The starting design was a 71-residue helical minibinder that laid its second helix across a largely helical face of the target, a calcium-binding protein from Actinomycetes, with its first helix adding contacts alongside.

Target sequence: MQPLDLMTRKIDTCFGHLDVDGNGTIERDDLLGVGSRLVAQFGESPTSPKATAMAAGMVRFWDALCSAADVNGDGRLTPQEYRTGMTRAFVDDPTGFDRAFLPMAEALCGLLDTDGDGTVSRQEFAEFHKVMRTSVENADLAFSKLDTDGSGSLSVTELLAAMRDYYTNPDESADALGHWLFGRV

Starting binder sequence: SPESIEAEIERLKTRYEEAKKAHIELLRQLKEAQAAGKGSEDLIVELSFEIFFAEYEMADALRRIAELRAQ

Predicted starting complex, target first:
Amino acid sequence: MQPLDLMTRKIDTCFGHLDVDGNGTIERDDLLGVGSRLVAQFGESPTSPKATAMAAGMVRFWDALCSAADVNGDGRLTPQEYRTGMTRAFVDDPTGFDRAFLPMAEALCGLLDTDGDGTVSRQEFAEFHKVMRTSVENADLAFSKLDTDGSGSLSVTELLAAMRDYYTNPDESADALGHWLFGRV
Amino acid sequence: SPESIEAEIERLKTRYEEAKKAHIELLRQLKEAQAAGKGSEDLIVELSFEIFFAEYEMADALRRIAELRAQ
């Protein structure tokens, strides 16, 4: 059996972040739960602009994902449906990320930038990965790869670029730092 | 004090259970709206925000309990 390509491994990793119970499917509620746990972890009020932006971004993302996967019924996605939707919405469609992923990505970056200074510390990055259930080893690896100047922080601009690259770039031969967003997948 | 910390943990457990009950009911309403199909889009969005809030309350309670136990 051939090993899965990088893009498939990246997508499957993110399915695993959402499938907390390991039951092999994800629903709208699983995504909203990740967002709400992030907002709580970073001490934001659930009615704050940051929390509202997170919820709105997740609703927009989920609707686009389900539409691309051609799933309308109970809103439940298998791993195969998730791969199809993620590929169609964000890899095959060059406008998909800006239209339906970017609002969620910007909300996340705004949440992680707790001081509003345009940077995300190693600790803030680690707290995000804790919610995503990334291993400590992979979270450390991810930060070390992305912190190319060794400053101990990541700019919001760099983090947004890494997210775009992770979710939209299928080229495993590219020397793209975004492939490391969740460490070694 | 240990008694004060334990009392706050019990208050947070109650908050968690209340949010969990609300969450269960909201998920039931979401499934009903999804089954109704076209014409339910605004309701599904509204329920999504309410579910987000209930899930926040559950997560925040658990986080605060963990912080208190680490003291």
């Amino acid at each position: 059996m051939q090993p899965l390509d990088l893009m498939t491994r990246k997508i499957d990793t993110c399915f695993g972040h959402l499938d907390v119970d390991g039951n092999g499917t994800i629903e709208r509620d699983d995504l909203l739960g990740v967002g709400s746990r992030l907002v709580a972890q970073f001490g934001e009020s659930p009615t704050s602009p940051k929390a509202t932006a997170m919820a709105a971004g997740m609703v927009r993302f989920w609707d686009a994902l389900c539409s691309a996967a051609d799933v309308n019924g109970d809103g439940r996605l298998t791993p195969q449906e998730y791969r199809t939707g993620m590929t169609r919405a964000f890899v095959d469609d060059p406008t998909g990320f800006d239209r339906a992923f970017l609002p969620m990505a910007e909300a996340l970056c705004g949440l992680l930038d707790t001081d509003g200074d345009g940077t995300v510390s190693r600790q803030e990055f680690a707290e995000f990965h804790k919610v995503m259930r990334t291993s400590v080893e992979n979270a450390d690896l991810a930060f070390s790869k992305l912190d190319t100047d060794g400053s101990g922080s990541l700019s919001v601009t760099e983090l947004l670029a890494a997210m775009r690259d992770y979710y939209t770039n299928p080229d495993e031969s590219a020397d793209a730092l975004g492939h490391w967003l969740f460490g070694r997948v | 004090s240990p008694e004060s910390i334990e009392a706050e943990i019990e208050r947070l457990k109650t908050r968690y259970e209340e949010a969990k009950k609300a969450h269960i009911e909201l998920l039931r309403q979401l499934k009903e709206a999804q089954a109704a199909g076209k014409g339910s889009e605004d309701l599904i969005v509204e329920l999504s925000f309410e579910i987000f809030f209930a899930e926040y309350e559950m997560a925040d309670a658990l986080r605060r309990i963990a912080e208190l136990r680490a003291q």

On the binder's second helix, Phe49, Ile51, Phe52, Phe53 and Tyr56 covered a mostly nonpolar target surface that included Leu32, Val39, Pro46 and Ala55. Binder Ser48 and Arg63 made hydrogen bonds at either end of this stretch. All structures and binding effects described here were computed, and none was tested by experiment.

The Q34M/R63L mutant was far less likely to bind than the starting design, by the model. Binder Gln34 had rested against target Asp74, while binder Arg63 had hydrogen-bonded to the backbone of target Ala40 and touched Gln41. The mutant could not be placed reliably. Leucine's side chain cannot make that hydrogen bond, a possible cause, although the mutations were not separated.

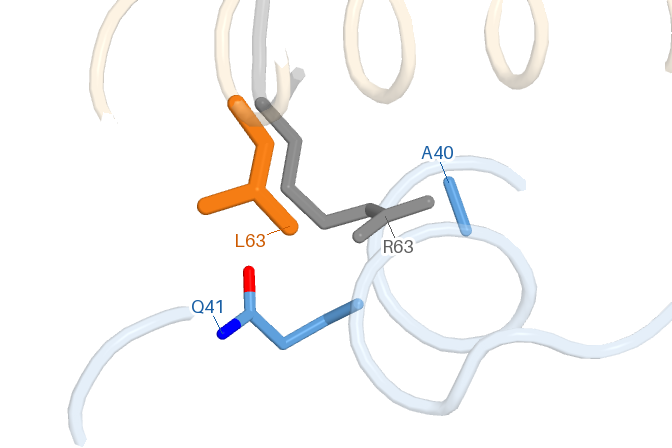
R63L is overlaid on the earlier pose near target Ala40 and Gln41, with the old side chain gray, the new one orange and target residues blue. Here and below, any dashes link polar atoms that lie close in one sampled model; some don't hold up in repeat predictions, and the text doesn't count them.

With T14I/R63K, predicted affinity decreased sharply. Binder Thr14 had made no consistent target contact, and no dependable pose emerged for the mutant. Lysine preserved the charge of binder Arg63 but lacked its branched hydrogen-bonding group, so either charge alone was insufficient or Ile14 acted indirectly.

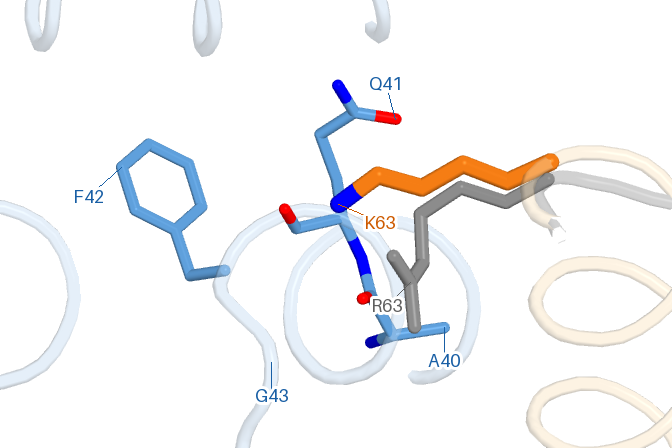
R63K is superimposed on the earlier pose beside target Ala40 to Gly43.

L27I/I51T was greatly inferior by the score. Binder Leu27 had lain against target Asp29 and binder Ile51 against target Leu32, but the mutant's placement was uncertain. The smaller, polar threonine may have suited Leu32 poorly, though the altered branching at position 27 could also have contributed.

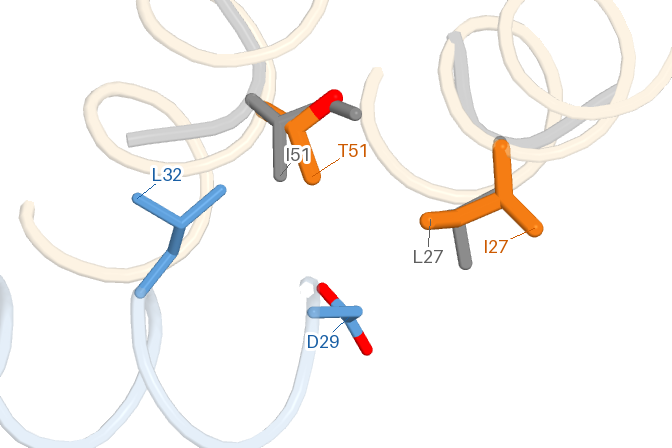
L27I and I51T appear on the earlier pose with target Asp29 and Leu32.

F52Y/D60Y also produced a large decrease in predicted affinity. Binder Phe52 had nestled among target Leu32, Gly35, Ser36, Val39, Met54 and Ala55, whereas binder Asp60 only grazed target Ala40. An added hydroxyl in that mostly nonpolar pocket was a plausible liability, but the paired mutations and an unresolved pose left the cause open.

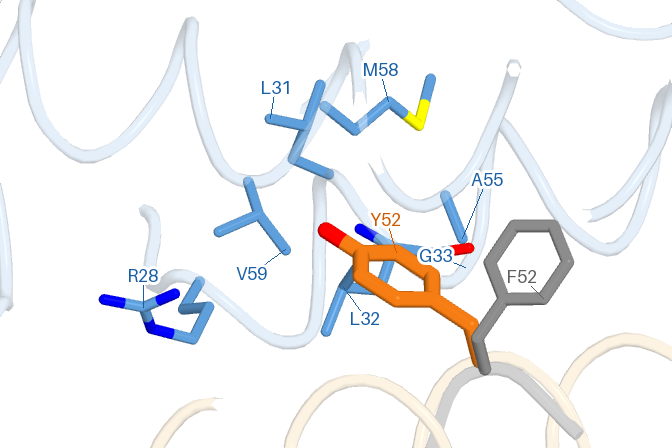
F52Y is overlaid on the earlier pose near target Leu32, Ala55 and Met58.

Y56W was more likely to bind, by the model, and replaced the starting design as the incumbent. Like tyrosine, tryptophan contacted target Val39, Ala40 and Pro46 and hydrogen-bonded to the backbone of Glu44. Binder Phe53 also gained contact with target Thr47. The larger indole probably covered this junction of helix and loop more fully while still offering a hydrogen-bond donor.

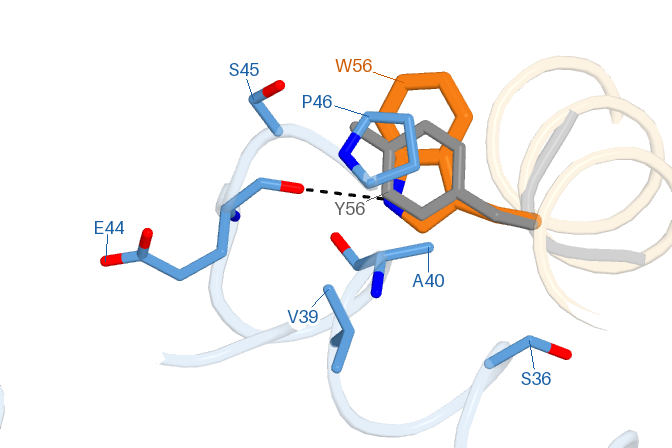
Y56W is shown with target Val39, Ala40, Glu44 and Pro46.

Predicted affinity fell steeply with W56M. The model could not settle on a bound arrangement for this mutant. Flexible methionine has neither the flat ring nor the donor of binder Trp56, suggesting that hydrophobicity alone was inadequate beside target Pro46 and Glu44.

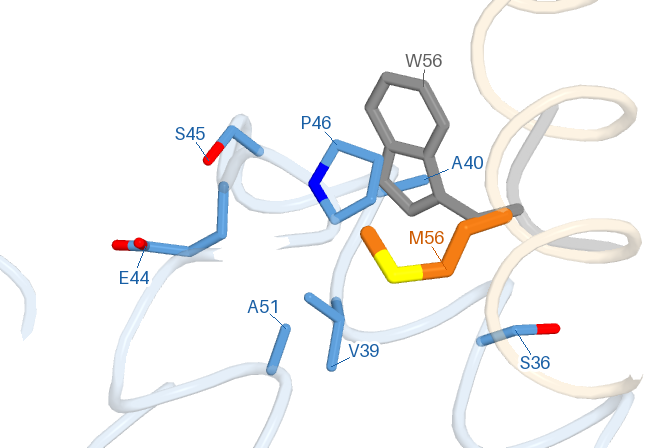
W56M is drawn among target Val39, Ala40, Glu44 and Pro46.

By the score, D60W was far inferior to the incumbent. Binder Asp60 had scarcely reached target Ala40, and the mutant lacked a trustworthy pose. So marginal a contact did not explain so large a loss.

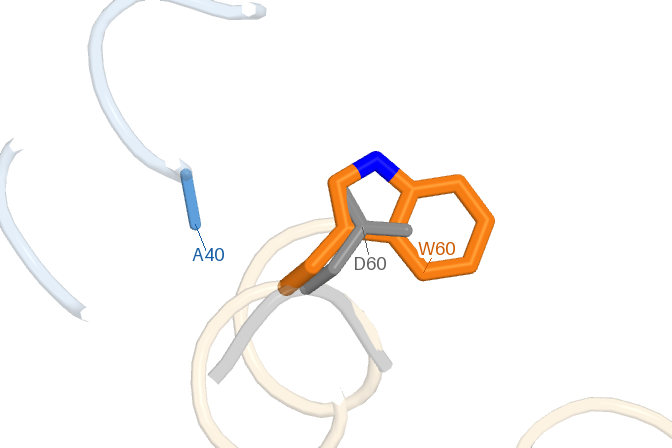
D60W is superimposed on the earlier pose next to target Ala40.

The model rated W56F/A59D much less likely to bind. Its position on the target was poorly defined. Phenylalanine kept a ring but gave up the donor for the backbone of target Glu44. Binder Ala59 had sat against target Arg37, and any attraction between that arginine and the new aspartate was evidently insufficient to rescue the pair.

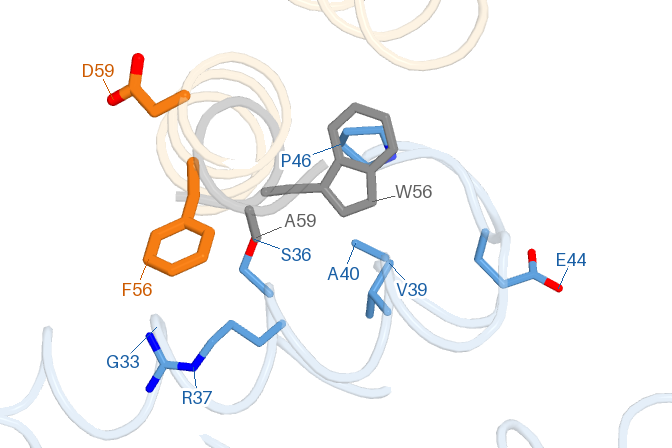
W56F and A59D are shown with target Arg37, Val39, Glu44 and Pro46.

For L27Q/Q34M, predicted affinity decreased markedly. Binder Gln27 stayed against target Asp29 and added a hydrogen bond to it, and binder Met34 still touched target Asp74, but binder Leu30 lost contact with target Arg28. These modest shifts hardly accounted for the outcome, though they showed that an extra hydrogen bond need not improve a design.

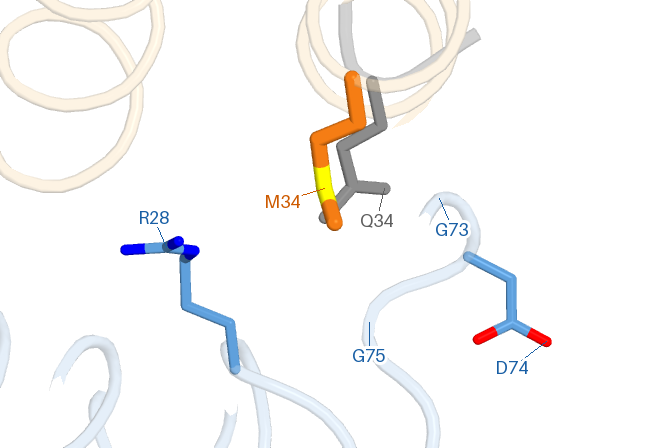
Q34M appears beside target Arg28 and Gly73 to Gly75.

I51F proved strongly inferior by the score. The ring retained isoleucine's contact with target Leu32 and reached Asp29, while binder Lys31 and Glu55 gained salt bridges to target Asp29 and Arg37, respectively. However, binder His23 lost its hydrogen bond to Asp29, and binder Leu30 and Phe49 parted from target Arg28 and Ala56. The added bulk may have disturbed the fit of both helices.

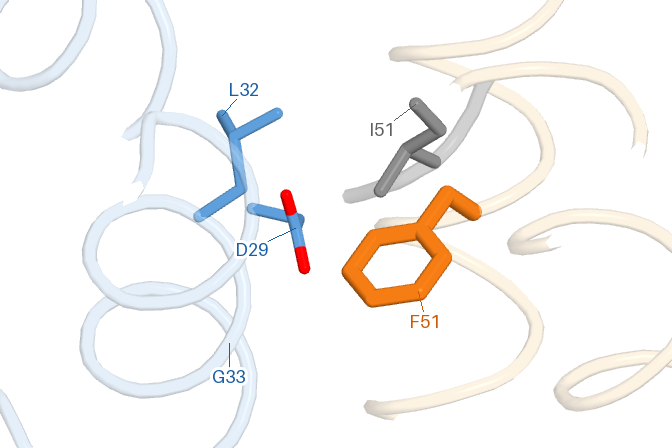
I51F is shown with target Asp29, Leu32 and Gly33.

With H23K/E55G, predicted affinity increased, and this mutant, still carrying Trp56, became the incumbent. Binder Lys23 formed a salt bridge with target Asp29 in place of histidine's hydrogen bond. Binder Glu55 had hydrogen-bonded to the backbone of target Gly33 but held a like charge near Asp29, whereas glycine merely brushed target Ser36. Binder Phe52 gained a backbone hydrogen bond to Ser36 and contact with target Ala51. Better charge matching and a closer approach were both plausible, but neither mutation was tested alone.

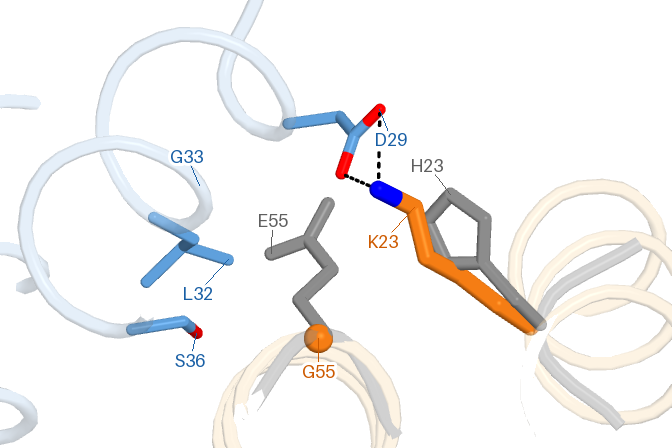
H23K and E55G are drawn with target Asp29, Leu32, Gly33 and Ser36.

F52M/W56V was, by the model, far less likely to bind than the new incumbent. The binder adopted another pose, with its Met52 against target Ser36, Val39 and Pro46 and its Val56 against target Leu32 and Val59. The hydrogen bond to target Glu44 disappeared. Together, the aromatic residues had probably fixed the helix in place.

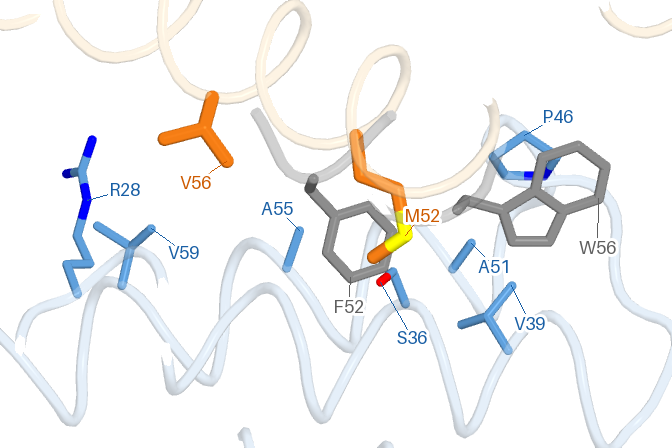
F52M and W56V appear with target Ser36, Val39, Pro46 and Val59.

A large drop in predicted affinity followed F52L/G55H. No reliable complex was obtained. Leucine may have underfilled the pocket occupied by binder Phe52, or histidine may have crowded target Ser36, which glycine had only skimmed.

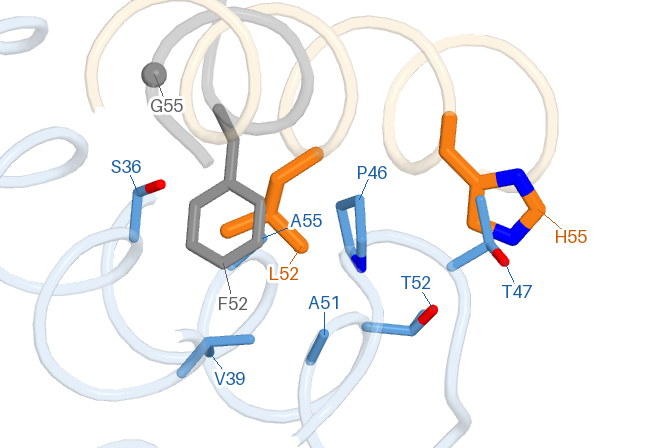
F52L and G55H are shown near target Ser36, Val39, Ala51 and Ala55.

S48N was inferior by the score. Asparagine kept the hydrogen bond to target Arg28 and additionally touched Val59. Binder Lys23 gained packing against target Asp29, while binder Phe49 exchanged target Ala56 for Thr52. The larger side chain may have nudged its aromatic neighbor, but the contacts gave no clear explanation.

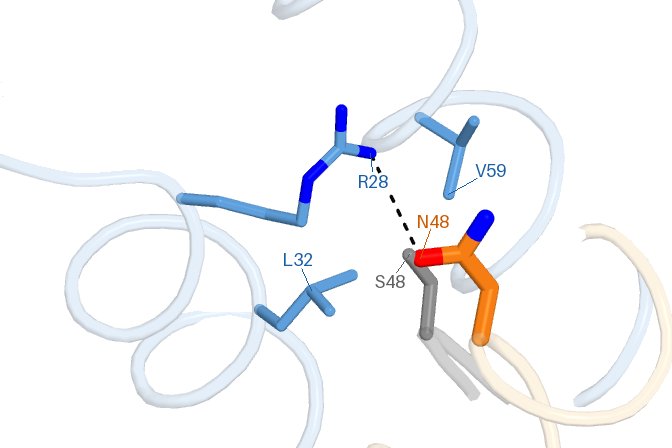
S48N is drawn beside target Arg28, Leu32 and Val59.

The F52A/R63L mutant was much less likely to bind, according to the model. In an altered pose, binder Ala52 made only glancing contact with target Gly33 and Ser36, and binder Leu63 found no steady partner. The pocket-filling ring and the hydrogen bond to target Ala40 were lost together, so their contributions could not be distinguished.

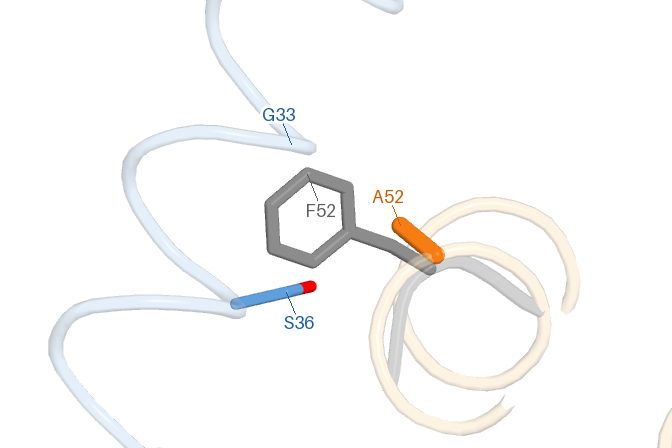
F52A is shown near target Gly33 and Ser36, with the old binder laid onto the new pose.

W56D/A59L decreased predicted affinity severely. How this mutant sat remained unclear. Aspartate put a short, charged side chain where binder Trp56 had covered nonpolar target Val39, Ala40 and Pro46, a likely mismatch. Leucine may also have been too bulky beside target Arg37.

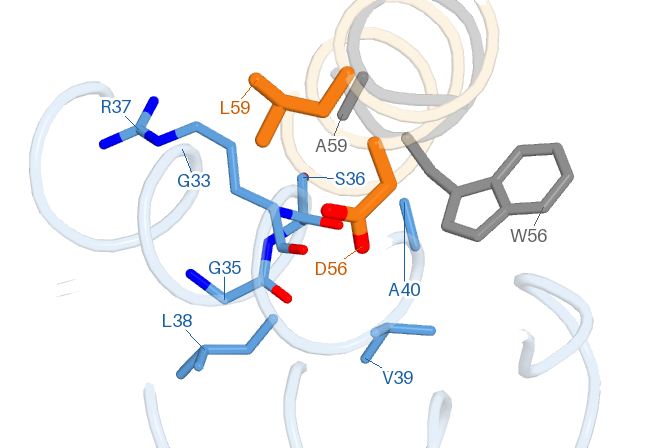
W56D and A59L are overlaid on the earlier pose with target Ser36, Arg37, Val39 and Ala40.

By the score, F52E was inferior to the incumbent. The binder shifted, leaving its Glu52 against target Leu32 and Gly33 and close to the like charge of Asp29. The former pocket presumably disfavored a carboxylate, although the contacts did not reveal why this loss was milder than others involving position 52.

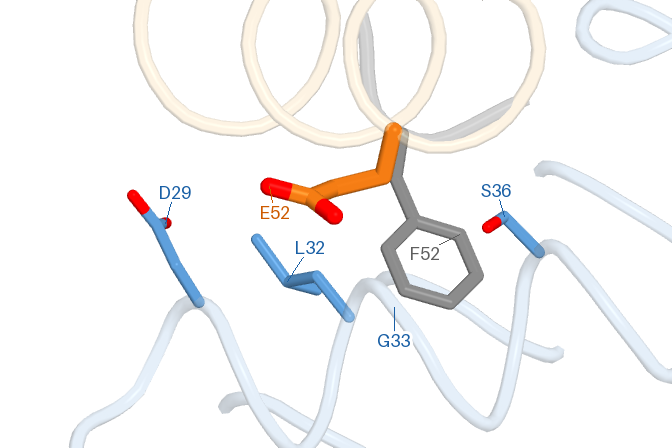
F52E appears with target Asp29, Leu32, Gly33 and Ser36, with the old binder superimposed on the new pose.

F52Y on its own was far less likely to bind, by the model. Tyrosine kept most of phenylalanine's contacts and hydrogen-bonded to the backbone of target Ala51, but it lost target Val39, and binder Phe53 lost target Thr47. Accommodating the hydroxyl apparently cost more in packing than the new bond returned.

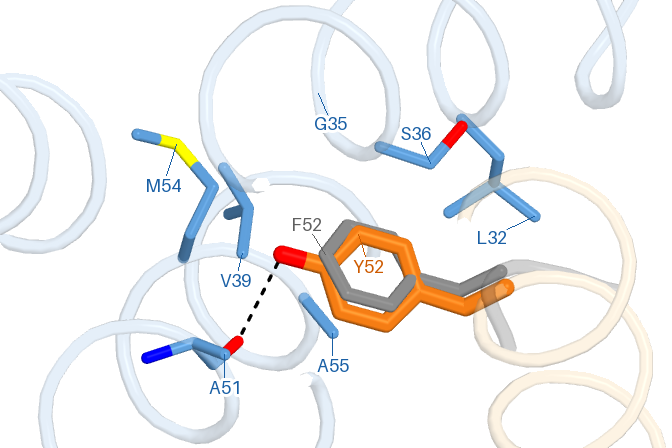
F52Y is shown among target Gly35, Ser36, Val39, Ala51, Met54 and Ala55.

The best design overall carried H23K/E55G/Y56W. It was far superior to the starting design by the score, and its interface was modeled with confidence.

Final binder sequence: SPESIEAEIERLKTRYEEAKKAKIELLRQLKEAQAAGKGSEDLIVELSFEIFFAGWEMADALRRIAELRAQ

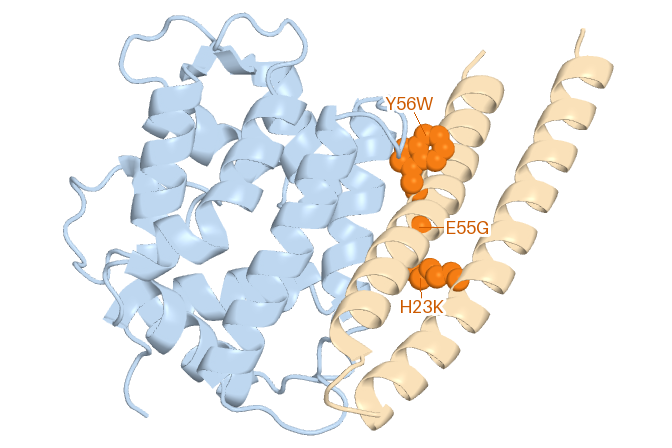
The final complex is shown with the target pale blue, the binder pale orange and side chains differing from the start as orange spheres.

For this target, the predictions favored a helix anchored by binder Phe52, in the pocket around target Val39, Met54 and Ala55, and by binder Trp56, which combined a broad ring against target Pro46 with a donor for the Glu44 backbone. Near acidic target Asp29, they favored positively charged binder Lys23 together with minimal, uncharged Gly55. Binder Ser48 was preferred to asparagine beside target Arg28, and binder Ile51 to phenylalanine against target Leu32. Nonpolar binder Leu27, Phe49, Phe53 and Ala59 and hydrogen-bonding Arg63 completed the interface, though none was varied alone. The predictions argued against replacing Phe52, even with tyrosine, against losing the donor-bearing ring at position 56, and against adding aromatic bulk at positions 51 or 60.